A binder for the ADP-ribosylglycohydrolase from Lophotrochozoa faced a chemically mixed site. Nonpolar groups such as the target's phenylalanine and valine side chains lay among charged residues and exposed loop backbone. Covering nonpolar surface is generally favorable, but any polar group buried along with it gives up water and needs a new partner.

Target sequence: MRATIYGNCIGDAIGLLSEFMSKEMAHEEYGKKAGKMEYKHKLEDVHRLRWKNGDWTDDSDQMILIMDSIVDCGGEVDPVDYAKKLRFWVENGFPELGDAGGIGLGQTTHRVVRCTNFTTDPFASSSAIWERSNRHAAPNGAVMRTSVVGTHRYQSLEAVKKNAMDFCKVTHFSPKCQASTIAVSTAVALMLQRPERLIKKSGAYDVQKLIGEAYDQAKTVFEGDDESRQAEQEELHKVLFCKNIDEHELADDPKIGYTYKTLGAGFWALQQTDFRKALETIILEGGDADTNGAVAGALLGCKLGLKGLPRSWLKDLVHKEWLDKKIERYFNVINGSNVKESSLVEEGATGPAEQ

Starting binder, a 93-residue helical minibinder: SDRQLRLALHVLRLLLRNGNFNRVIELLIAYFKREPDIEVIKEILIEFLKFARKYKGKEIDEEDIEEFEEEVEEFAEEHGIDIEEIMEEVKKR

Modelled complex:
């Protein structure tokens, strides 16, 4: 559980190094630092100067707001409470960190938060914005924040699926966005369960079966005639099972913010064995590297555990002590929820990914 | 440096092409704080408004362009930049 949340924040913070760079620009700036990248190597251009070294961006801030909403709702999911917290964050940021407002906000979230009824009916608000795009917009602003949902009631894939869809629909109504959040949160939940069918004789995860079960949950959101559903399911399958990061074209302008690019980066990283190497590969691809890094860091962090995280990337998070407190409050609340559901399967659920 | 300038222009053009106008405004504010030459800022605003209008109703939603134009106007007023001059220059080009 901890490695998922820390991995998300680390991937966000280290991914900021190359956010919005072309692949060529990322190699010019960071190619010689491969194997030894640190937060202090961040180029101090106008964009990156807005964050201190070791700070994460809106991606992880919005994930932390999910944790805060679950805490404040006593372990329950309330999309309206999350909507209220998200609007407050847009206006104020985290005031205890000295923020004057949320920065780095994506365009879809910006539009949805400004809807008159956002804090009373966020699903209608996000649906209306999606309809205005002629049902074409599928940005990564939901998948970037929802990995933590896989830690909440992770013994029930039905609960994980519902909650991922709910937190996604607060701002992102597209079925592609919802499928992305389900795939990521289901993969996290399955790794926390550690079911025997997904564990090889070596004790390592059977990653191909894991991806297959994440796909099986995510594909269920697509509706319409059989031809349309099959086309959507085939695209999702291709993205989740892709083994070559180059095929995702992560820096391809203008589509760098497409949710399936981020999903592809995350599931590519899940197939890797070294956290630093995987995240540095994503940095060197450029594009939406902080968001791609956030999802990659969450998935690969969950697989490898805390010991798999580079010590300096964890230690040098600028707000680590504040984040530690947020995580402890979150765990104290969700342990009651997980205990109720885990009373049937305790050994499969508790601790091996954390230790 | 020339490398940092090339990156800054790349980032701004990328965000404009993606219709991410709220981030463009954030970057313009950050740029103005570092480089407060009003004439340079005016030329940047003119070029970005021309860019946004070029794609109006084609690749970018008309409402998004209208919102961007309003945010540019608010930025100009807040920083003492002549809005009428900018809008007249955009109409000419």
């Amino acid at each position: 559980m901890r490695a998922t949340i820390y991995g998300n924040c680390i991937g966000d913070a280290i991914g900021l190094l190359s956010e919005f760079m072309s692949k060529e620009m990322a190699h010019e700036e960071y190619g010689k630092k491969a194997g030894k990248m640190e937060y202090k190597h961040k180029l101090e251009d106008v964009h990156r100067l807005r964050w201190k070294n070791g700070d994460w961006t809106d991606d992880s801030d919005q994930m932390i707001l999910i944790m805060d909403s679950i805490v404040d709702c006593g372990g329950e999911v309330d999309p309206v409470d999350y909507a209220k917290k998200l609007r407050f964050w847009v206006e104020n940021g985290f005031p205890e960190l000295g923020d004057a407002g949320g920065i780095g906000l994506g365009q879809t979230t910006h539009r949805v938060v400004r809807c008159t009824n956002f804090t009373t009916d966020p699903f209608a608000s996000s649906s209306a914005i999606w309809e205005r795009s002629n049902r074409h917009a599928a940005p990564n602003g939901a998948v970037m924040r929802t990995s933590v949902v896989g830690t909440h009631r992770y013994q029930s894939l039905e609960a994980v699926k519902k909650n991922a869809m709910d937190f996604c629909k607060v701002t992102h109504f597209s079925p592609k966005c919802q499928a992305s959040t389900i795939a990521v949160s289901t993969a996290v939940a399955l790794m926390l369960q550690r079911p025997e069918r997904l564990i090889k004789k070596s004790g390592a995860y059977d990653v191909q079966k894991l991806i297959g079960e994440a796909y099986d949950q995510a594909k269920t959101v697509f509706e319409g005639d059989d031809e349309s559903r099959q086309a959507e399911q085939e695209e999702l399958h291709k993205v989740l099972f892709c083994k070559n990061i180059d095929e995702h074209e992560l820096a391809d302008d203008p589509k760098i913010g497409y949710t399936y690019k981020t999903l592809g980066a995350g599931f590519w990283a899940l197939q890797q064995t070294d956290f630093r190497k995987a995240l540095e590969t994503i940095i060197l691809e450029g594009g939406d590297a902080d968001t791609n890094g956030a999802v990659a860091g969450a998935l690969l962090g969950c697989k490898l555990g805390l010991k798999g995280l580079p010590r300096s990337w964890l230690k040098d998070l600028v707000h680590k002590e504040w984040l530690d407190k947020k995580i402890e409050r979150y765990f104290n609340v969700i342990n009651g929820s997980n205990v109720k559901e885990s009373s049937l399967v305790e050994e499969g659920a508790t601790g091996p990914a954390e230790q | 440096s020339d490398r940092q300038l090339r990156l800054a222009l790349h980032v701004l053009r990328l965000l404009l092409r993606n219709g991410n106008f709220n981030r463009v405004i954030e970057l313009l504010i950050a740029y103005f704080k570092r480089e407060p030459d009003i004439e340079v800022i005016k030329e940047i605003l003119i070029e970005f408004l021309k860019f946004a209008r070029k794609y109006k109703g084609k690749e970018i939603d008309e409402e998004d362009i209208e919102e961007f134009e309003e945010e540019v106007e608010e930025f100009a007023e807040e920083h003492g930049i002549d809005i009428e001059e900018i809008m007249e220059e955009v109409k000419k080009r």

Each candidate carried two binder mutations and was compared with the baseline, the best design up to that point. All structures and effects were computational predictions, untested by experiment. Residues below belong to the binder unless assigned to the target.

## Candidate 1

Arg6Ala and Leu15Thr, both in helix 1, had a strongly negative predicted effect. Arg6 had lain against target Met25 and formed a salt bridge with target Glu28, while Leu15 had touched target Phe20. The mutant could not be placed reliably on the target, so its contacts were unknown, as was each mutation's share of the loss.

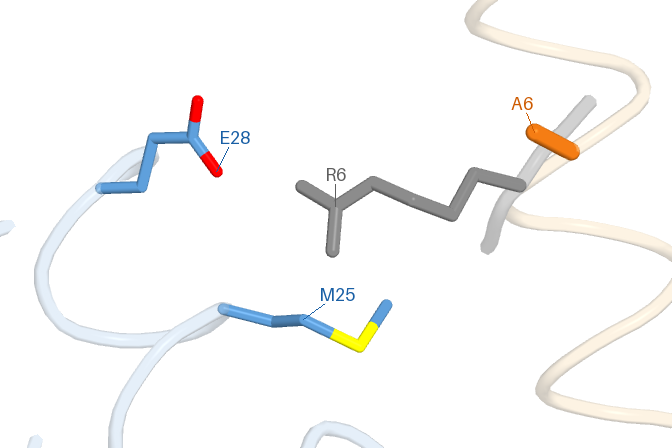
Arg6Ala near target Met25 and Glu28, with the old side chain in gray, the new one in orange and target residues in blue. The close-ups each come from a single predicted structure, whose polar contacts are dashed; the text follows the consensus of the predictions, so the two can differ.

## Candidate 2

Arg3Met with Val11Leu gave a poorer predicted binder. Uncharged methionine could not keep the salt bridge from Arg3 to target Glu29. Farther along helix 1, Leu11 retained target Phe20 and reached target His47, but Arg6 lost target Met25. Either the missing charge or the added bulk might have been responsible.

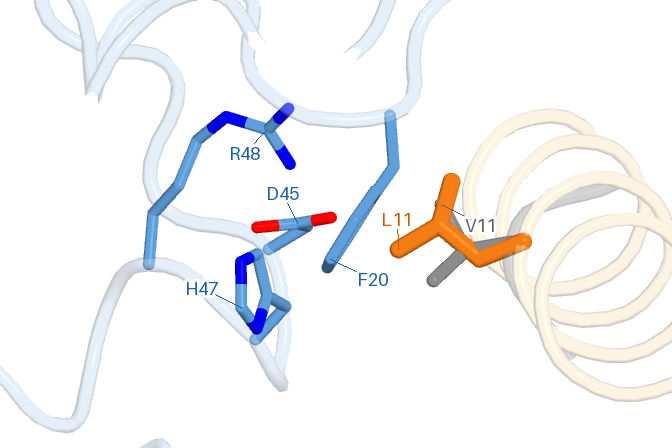
Val11Leu with target Phe20, Asp45, His47 and Arg48.

## Candidate 3

The predicted effect of Gln4Trp and Glu26Tyr was negative. Trp4 settled against target Glu44, which glutamine had only grazed. In helix 2, however, Tyr26 gave up the glutamate's salt bridge to target Arg50 and its hydrogen bond to the backbone of target Gly104. Arg23 also lost its salt bridge to target Glu19, suggesting that the ring had disturbed a polar network.

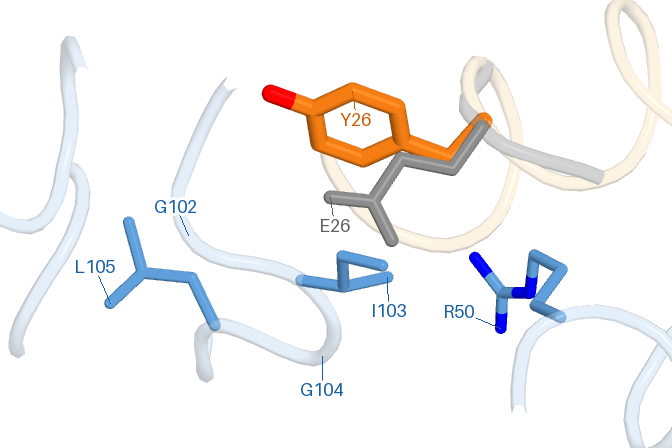
Glu26Tyr beside target Arg50 and the target loop from Gly102 to Leu105.

## Candidate 4

Val11Thr and Arg17His produced a better predicted binder. Threonine, similar in shape to valine, stayed against target Phe20. His17 exchanged the arginine's salt bridge with target Asp253 for a hydrogen bond, while Leu7 lost target Asp45. A shorter, less flexible partner may have suited the aspartate, although the contacts did not clearly explain the gain. Both mutations entered the baseline.

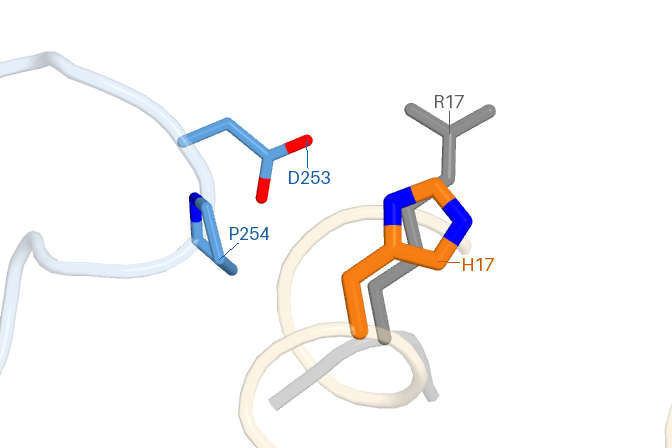
Arg17His with target Asp253 and Pro254.

## Candidate 5

For Asn20Glu and Asn22His, the predicted effect was positive. Glu20, in the loop before helix 2, preserved a hydrogen bond to the backbone of target Gln107. His22 traded a hydrogen bond to the backbone of target Leu105 for packing against that residue, and hydrogen-bonded to target His110. A ring offering both surface and polar atoms perhaps outweighed the separation of Asn18 from target Pro254. The pair was carried forward.

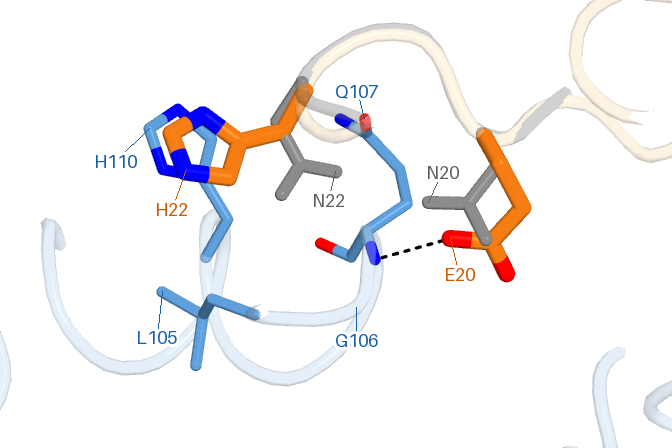
Asn22His and Asn20Glu with target Leu105, Gly106, Gln107 and His110.

## Candidate 6

Arg23Lys and Asp64Gln left predicted binding about the same. Lysine still touched target Leu105 but lost the arginine's contact with target Phe20 and hydrogen bond to the backbone of target Gly104. In helix 4, Gln64 replaced a salt bridge to target Arg111 with packing and hydrogen-bonded to target Gln107. Glu63 now paired with target Arg111, possibly compensating. The baseline stood.

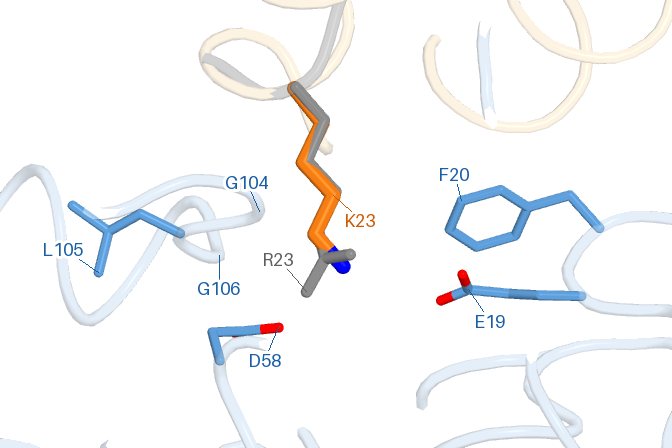
Arg23Lys among target Glu19, Phe20, Asp58 and Gly104 to Gly106.

## Candidate 7

With His17Tyr and Phe21Asn, the design became a poorer predicted binder. Tyr17 lay against target Pro254 and Lys255, abandoning the histidine's hydrogen bond to target Asp253, and Asn18 lost its bond to the backbone of target Ile256. Asn21 kept the main-chain bond to target Gln107, but neighboring His22 slipped off target Leu105. The larger ring at position 17 may have fitted the target loop less well.

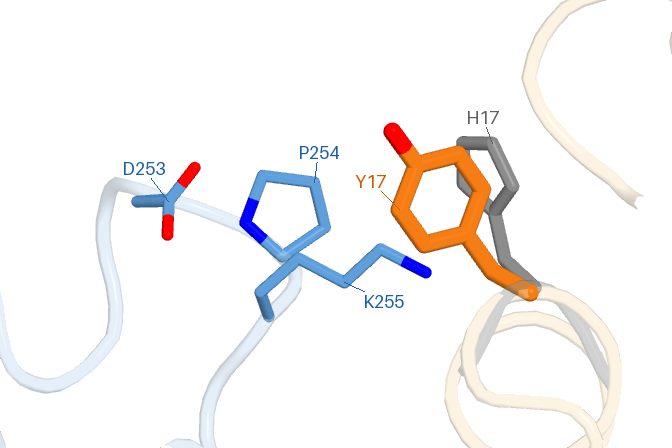
His17Tyr with target Asp253, Pro254 and Lys255.

## Candidate 8

His10Tyr together with Glu67Tyr was roughly neutral in the prediction. Tyr10 spread over target Met21, Ser22 and Met25 but lacked the histidine's hydrogen bond to the backbone of target Phe20, which Thr11 now supplied. Tyr67 forfeited a salt bridge to target Arg114 and found no lasting partner. Gains and losses may have cancelled, and neither mutation was kept.

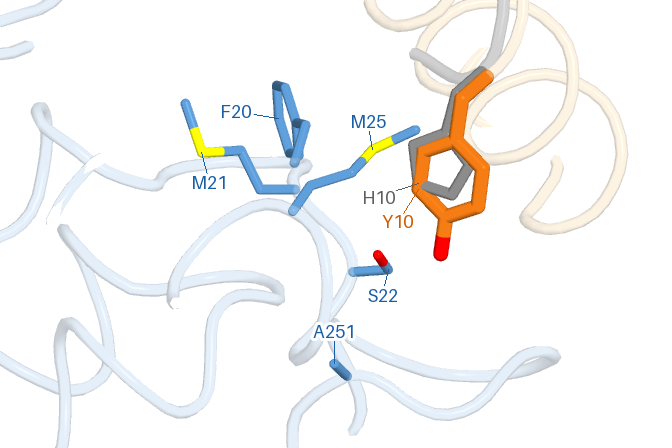
His10Tyr near target Phe20, Met21, Ser22 and Met25.

## Candidate 9

His10Arg and Glu20Asp had a negative predicted effect. Both preserved their hydrogen bonds to target backbone, Arg10 at Phe20 and Asp20 at Gln107, and each added some packing. Elsewhere, His17 lost its bond to target Asp253, and Asn18 switched from the backbone of target Ile256 to that of target Pro254. The cost may therefore have arisen away from the mutated positions.

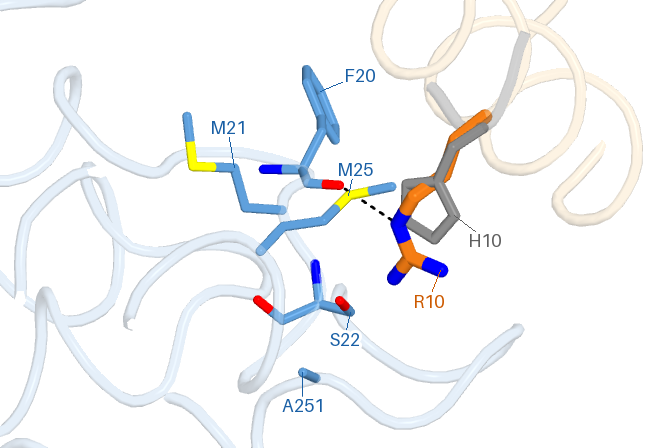
His10Arg near target Phe20, Met21, Ser22 and Met25.

## Candidate 10

Gly19Glu and Glu26Asn made little difference to predicted binding. Loop position 19 only brushed target Gln107 in either form. Asn26 lost the hydrogen bond to the backbone of target Gly104, while Arg23 gained contact with target Gly106. That bond thus appeared dispensable, and the penalty in candidate 3 more likely reflected tyrosine's bulk or the accompanying tryptophan. The baseline was unchanged.

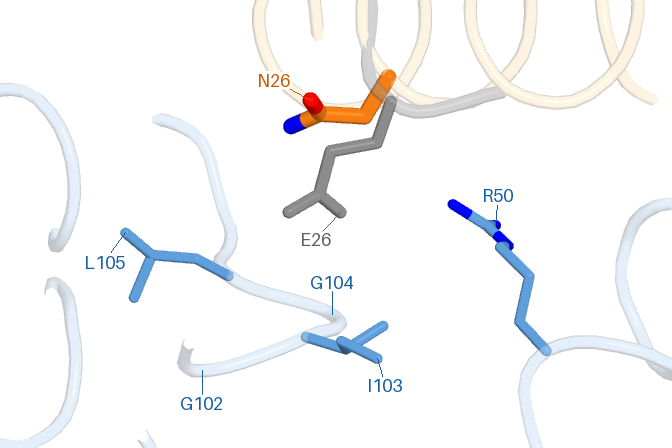
Glu26Asn beside target Arg50 and the target loop from Gly102 to Leu105.

## Candidate 11

A better predicted binder emerged from Arg6Phe and Asp64Ser. Both removed salt bridges, to target Glu28 and Arg111 respectively, and neither new side chain engaged the target appreciably. Instead, Gln4 hydrogen-bonded to the backbone of target Glu44, Leu7 shifted from target Met21 to Asp45, and Asn18 regained target Pro254. The benefit was perhaps indirect, through a resettling of helix 1. This became the baseline.

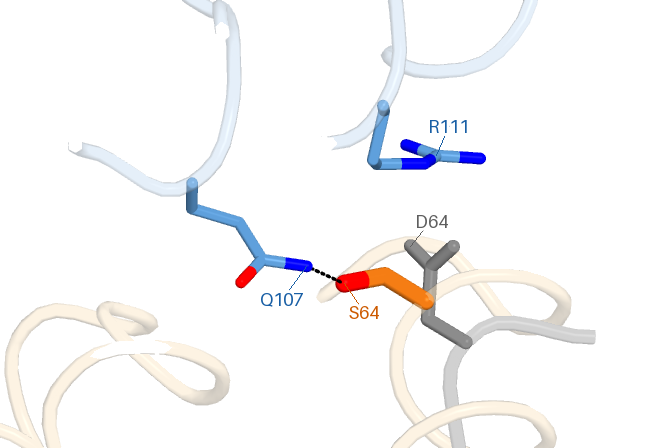
Asp64Ser with target Gln107 and Arg111.

## Candidate 12

Gln4Lys and Leu7Arg yielded a far poorer predicted binder. Lys4 lost the hydrogen bond to target Glu44. Whereas Leu7 had rested on target Leu43 and Asp45, Arg7 turned toward target Met25 and formed salt bridges with target Glu28 and Glu29. His10 lost its bond to target Phe20, and Leu14 and His17 lost contacts with target Asp253. The new charge pairs may have pulled helix 1 out of position.

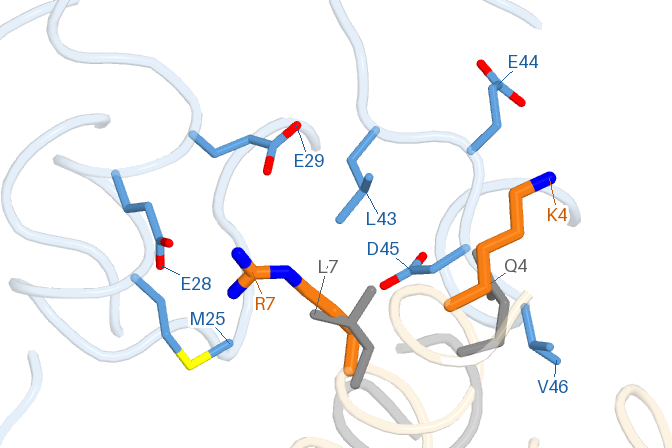
Leu7Arg and Gln4Lys with target Met25, Glu28, Glu29 and Leu43 to Val46.

## Candidate 13

Ile29Glu and Ala30Phe, in helix 2, were negative in their predicted effect. Position 29 stayed clear of the target. Ala30 had touched target Arg50, and Phe30 extended to target Val46 and Leu49 as well, but Arg34 lost target Val46. The ring may have crowded this surface, or the glutamate may have upset the binder's own packing.

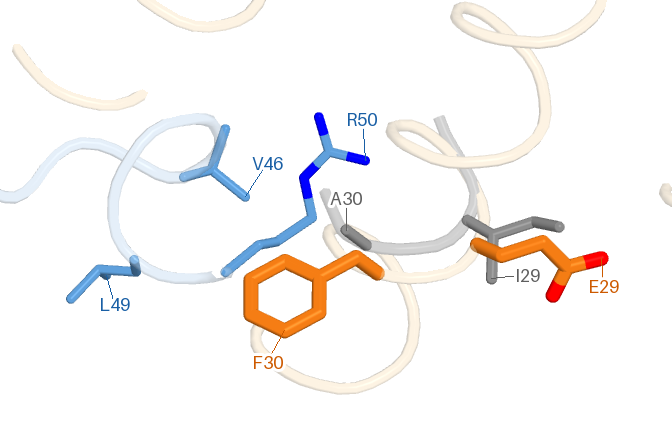
Ala30Phe and Ile29Glu with target Val46, Leu49 and Arg50.

## Candidate 14

The predicted effect of Asn18Leu and Phe21Pro was strongly negative. Leu18 still lay against target Pro254 and Ile256, but could not reproduce the asparagine's hydrogen bonds to target Asp253 and the backbone of target Lys255 and Ile256. Proline has no amide hydrogen to donate, and the main-chain bonds from both position 21 and His22 to target Gln107 disappeared. Polar groups were probably left unpaired on both target loops.

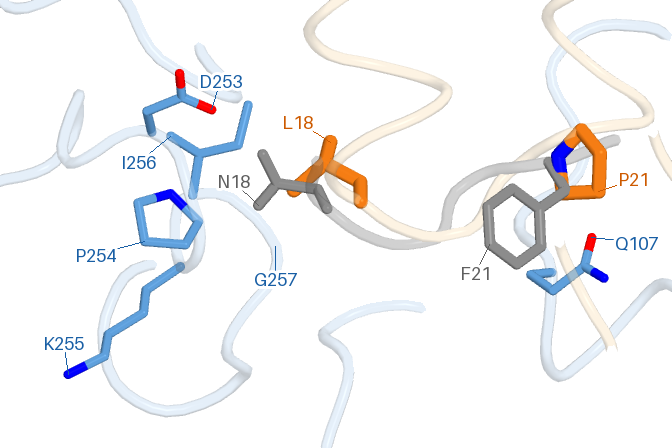
Asn18Leu and Phe21Pro with target Gln107 and the target loop from Asp253 to Gly257.

## Candidate 15

Arg23Lys with Ser64Gln had essentially no predicted effect. Lysine kept target Leu105 but lost the arginine's salt bridge to target Asp58 and hydrogen bond to target Gly104, and His17 lost its bond to target Asp253. Gln64 reached farther than serine, hydrogen-bonding to target Gln107 and touching target Arg111. As in candidate 6, glutamine may have offset the losses. Neither mutation was retained.

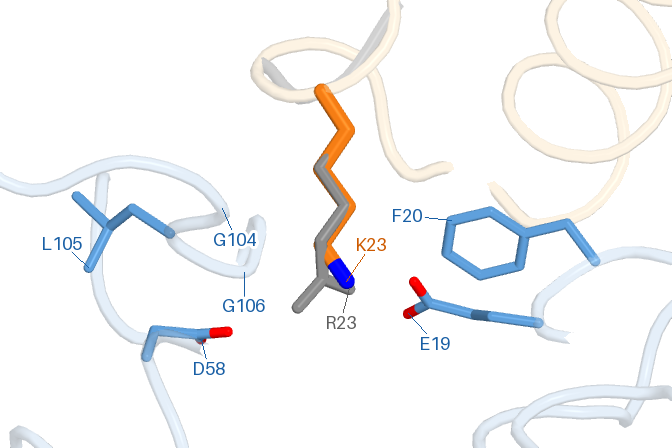
Arg23Lys with target Glu19, Phe20, Asp58 and Gly104 to Gly106.

## The resulting design

Candidate 11 was the best overall, a far better predicted binder than the starting design, with a confidently modelled interface. It carried Arg6Phe, Val11Thr, Arg17His, Asn20Glu, Asn22His and Asp64Ser.

Final sequence: SDRQLFLALHTLRLLLHNGEFHRVIELLIAYFKREPDIEVIKEILIEFLKFARKYKGKEIDEESIEEFEEEVEEFAEEHGIDIEEIMEEVKKR

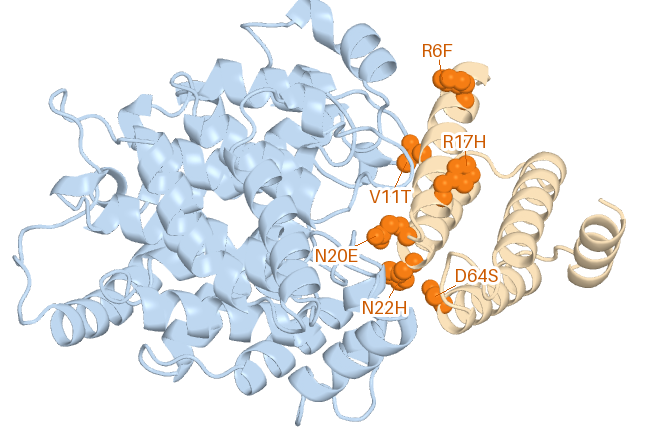
The final complex, with the target in pale blue, the binder in pale orange and side chains that differ from the start as orange spheres.

Because mutations came in pairs, preferences at single positions remained inferences. Along helix 1, the predictions favored Thr11, Leu14 and Leu15 around target Phe20, with His10 bonding to its backbone and a nonpolar Leu7 against target Leu43. The target loop from Asp253 to Ile256 was best served by compact hydrogen-bonding side chains, His17 and Asn18.

In helix 2, they favored main-chain bonds from positions 21 and 22 to target Gln107, and histidine at 22 beside target Leu105 and His110. Leu27, Tyr31 and Arg34 covered target Val46, with a small residue at 30. Positions 23 and 26 tolerated lysine and asparagine in the pairs tested, and the salt bridges from positions 6, 64 and 67 appeared expendable.

The predictions argued most strongly against the pairs that placed proline at 21 with leucine at 18, positive charges at 4 and 7, or smaller side chains at 6 and 15. Large rings at 17, 26 and 30 also accompanied poorer predicted binding. Overall, they favored side chains that satisfied the target's loops while leaving neighboring contacts in place.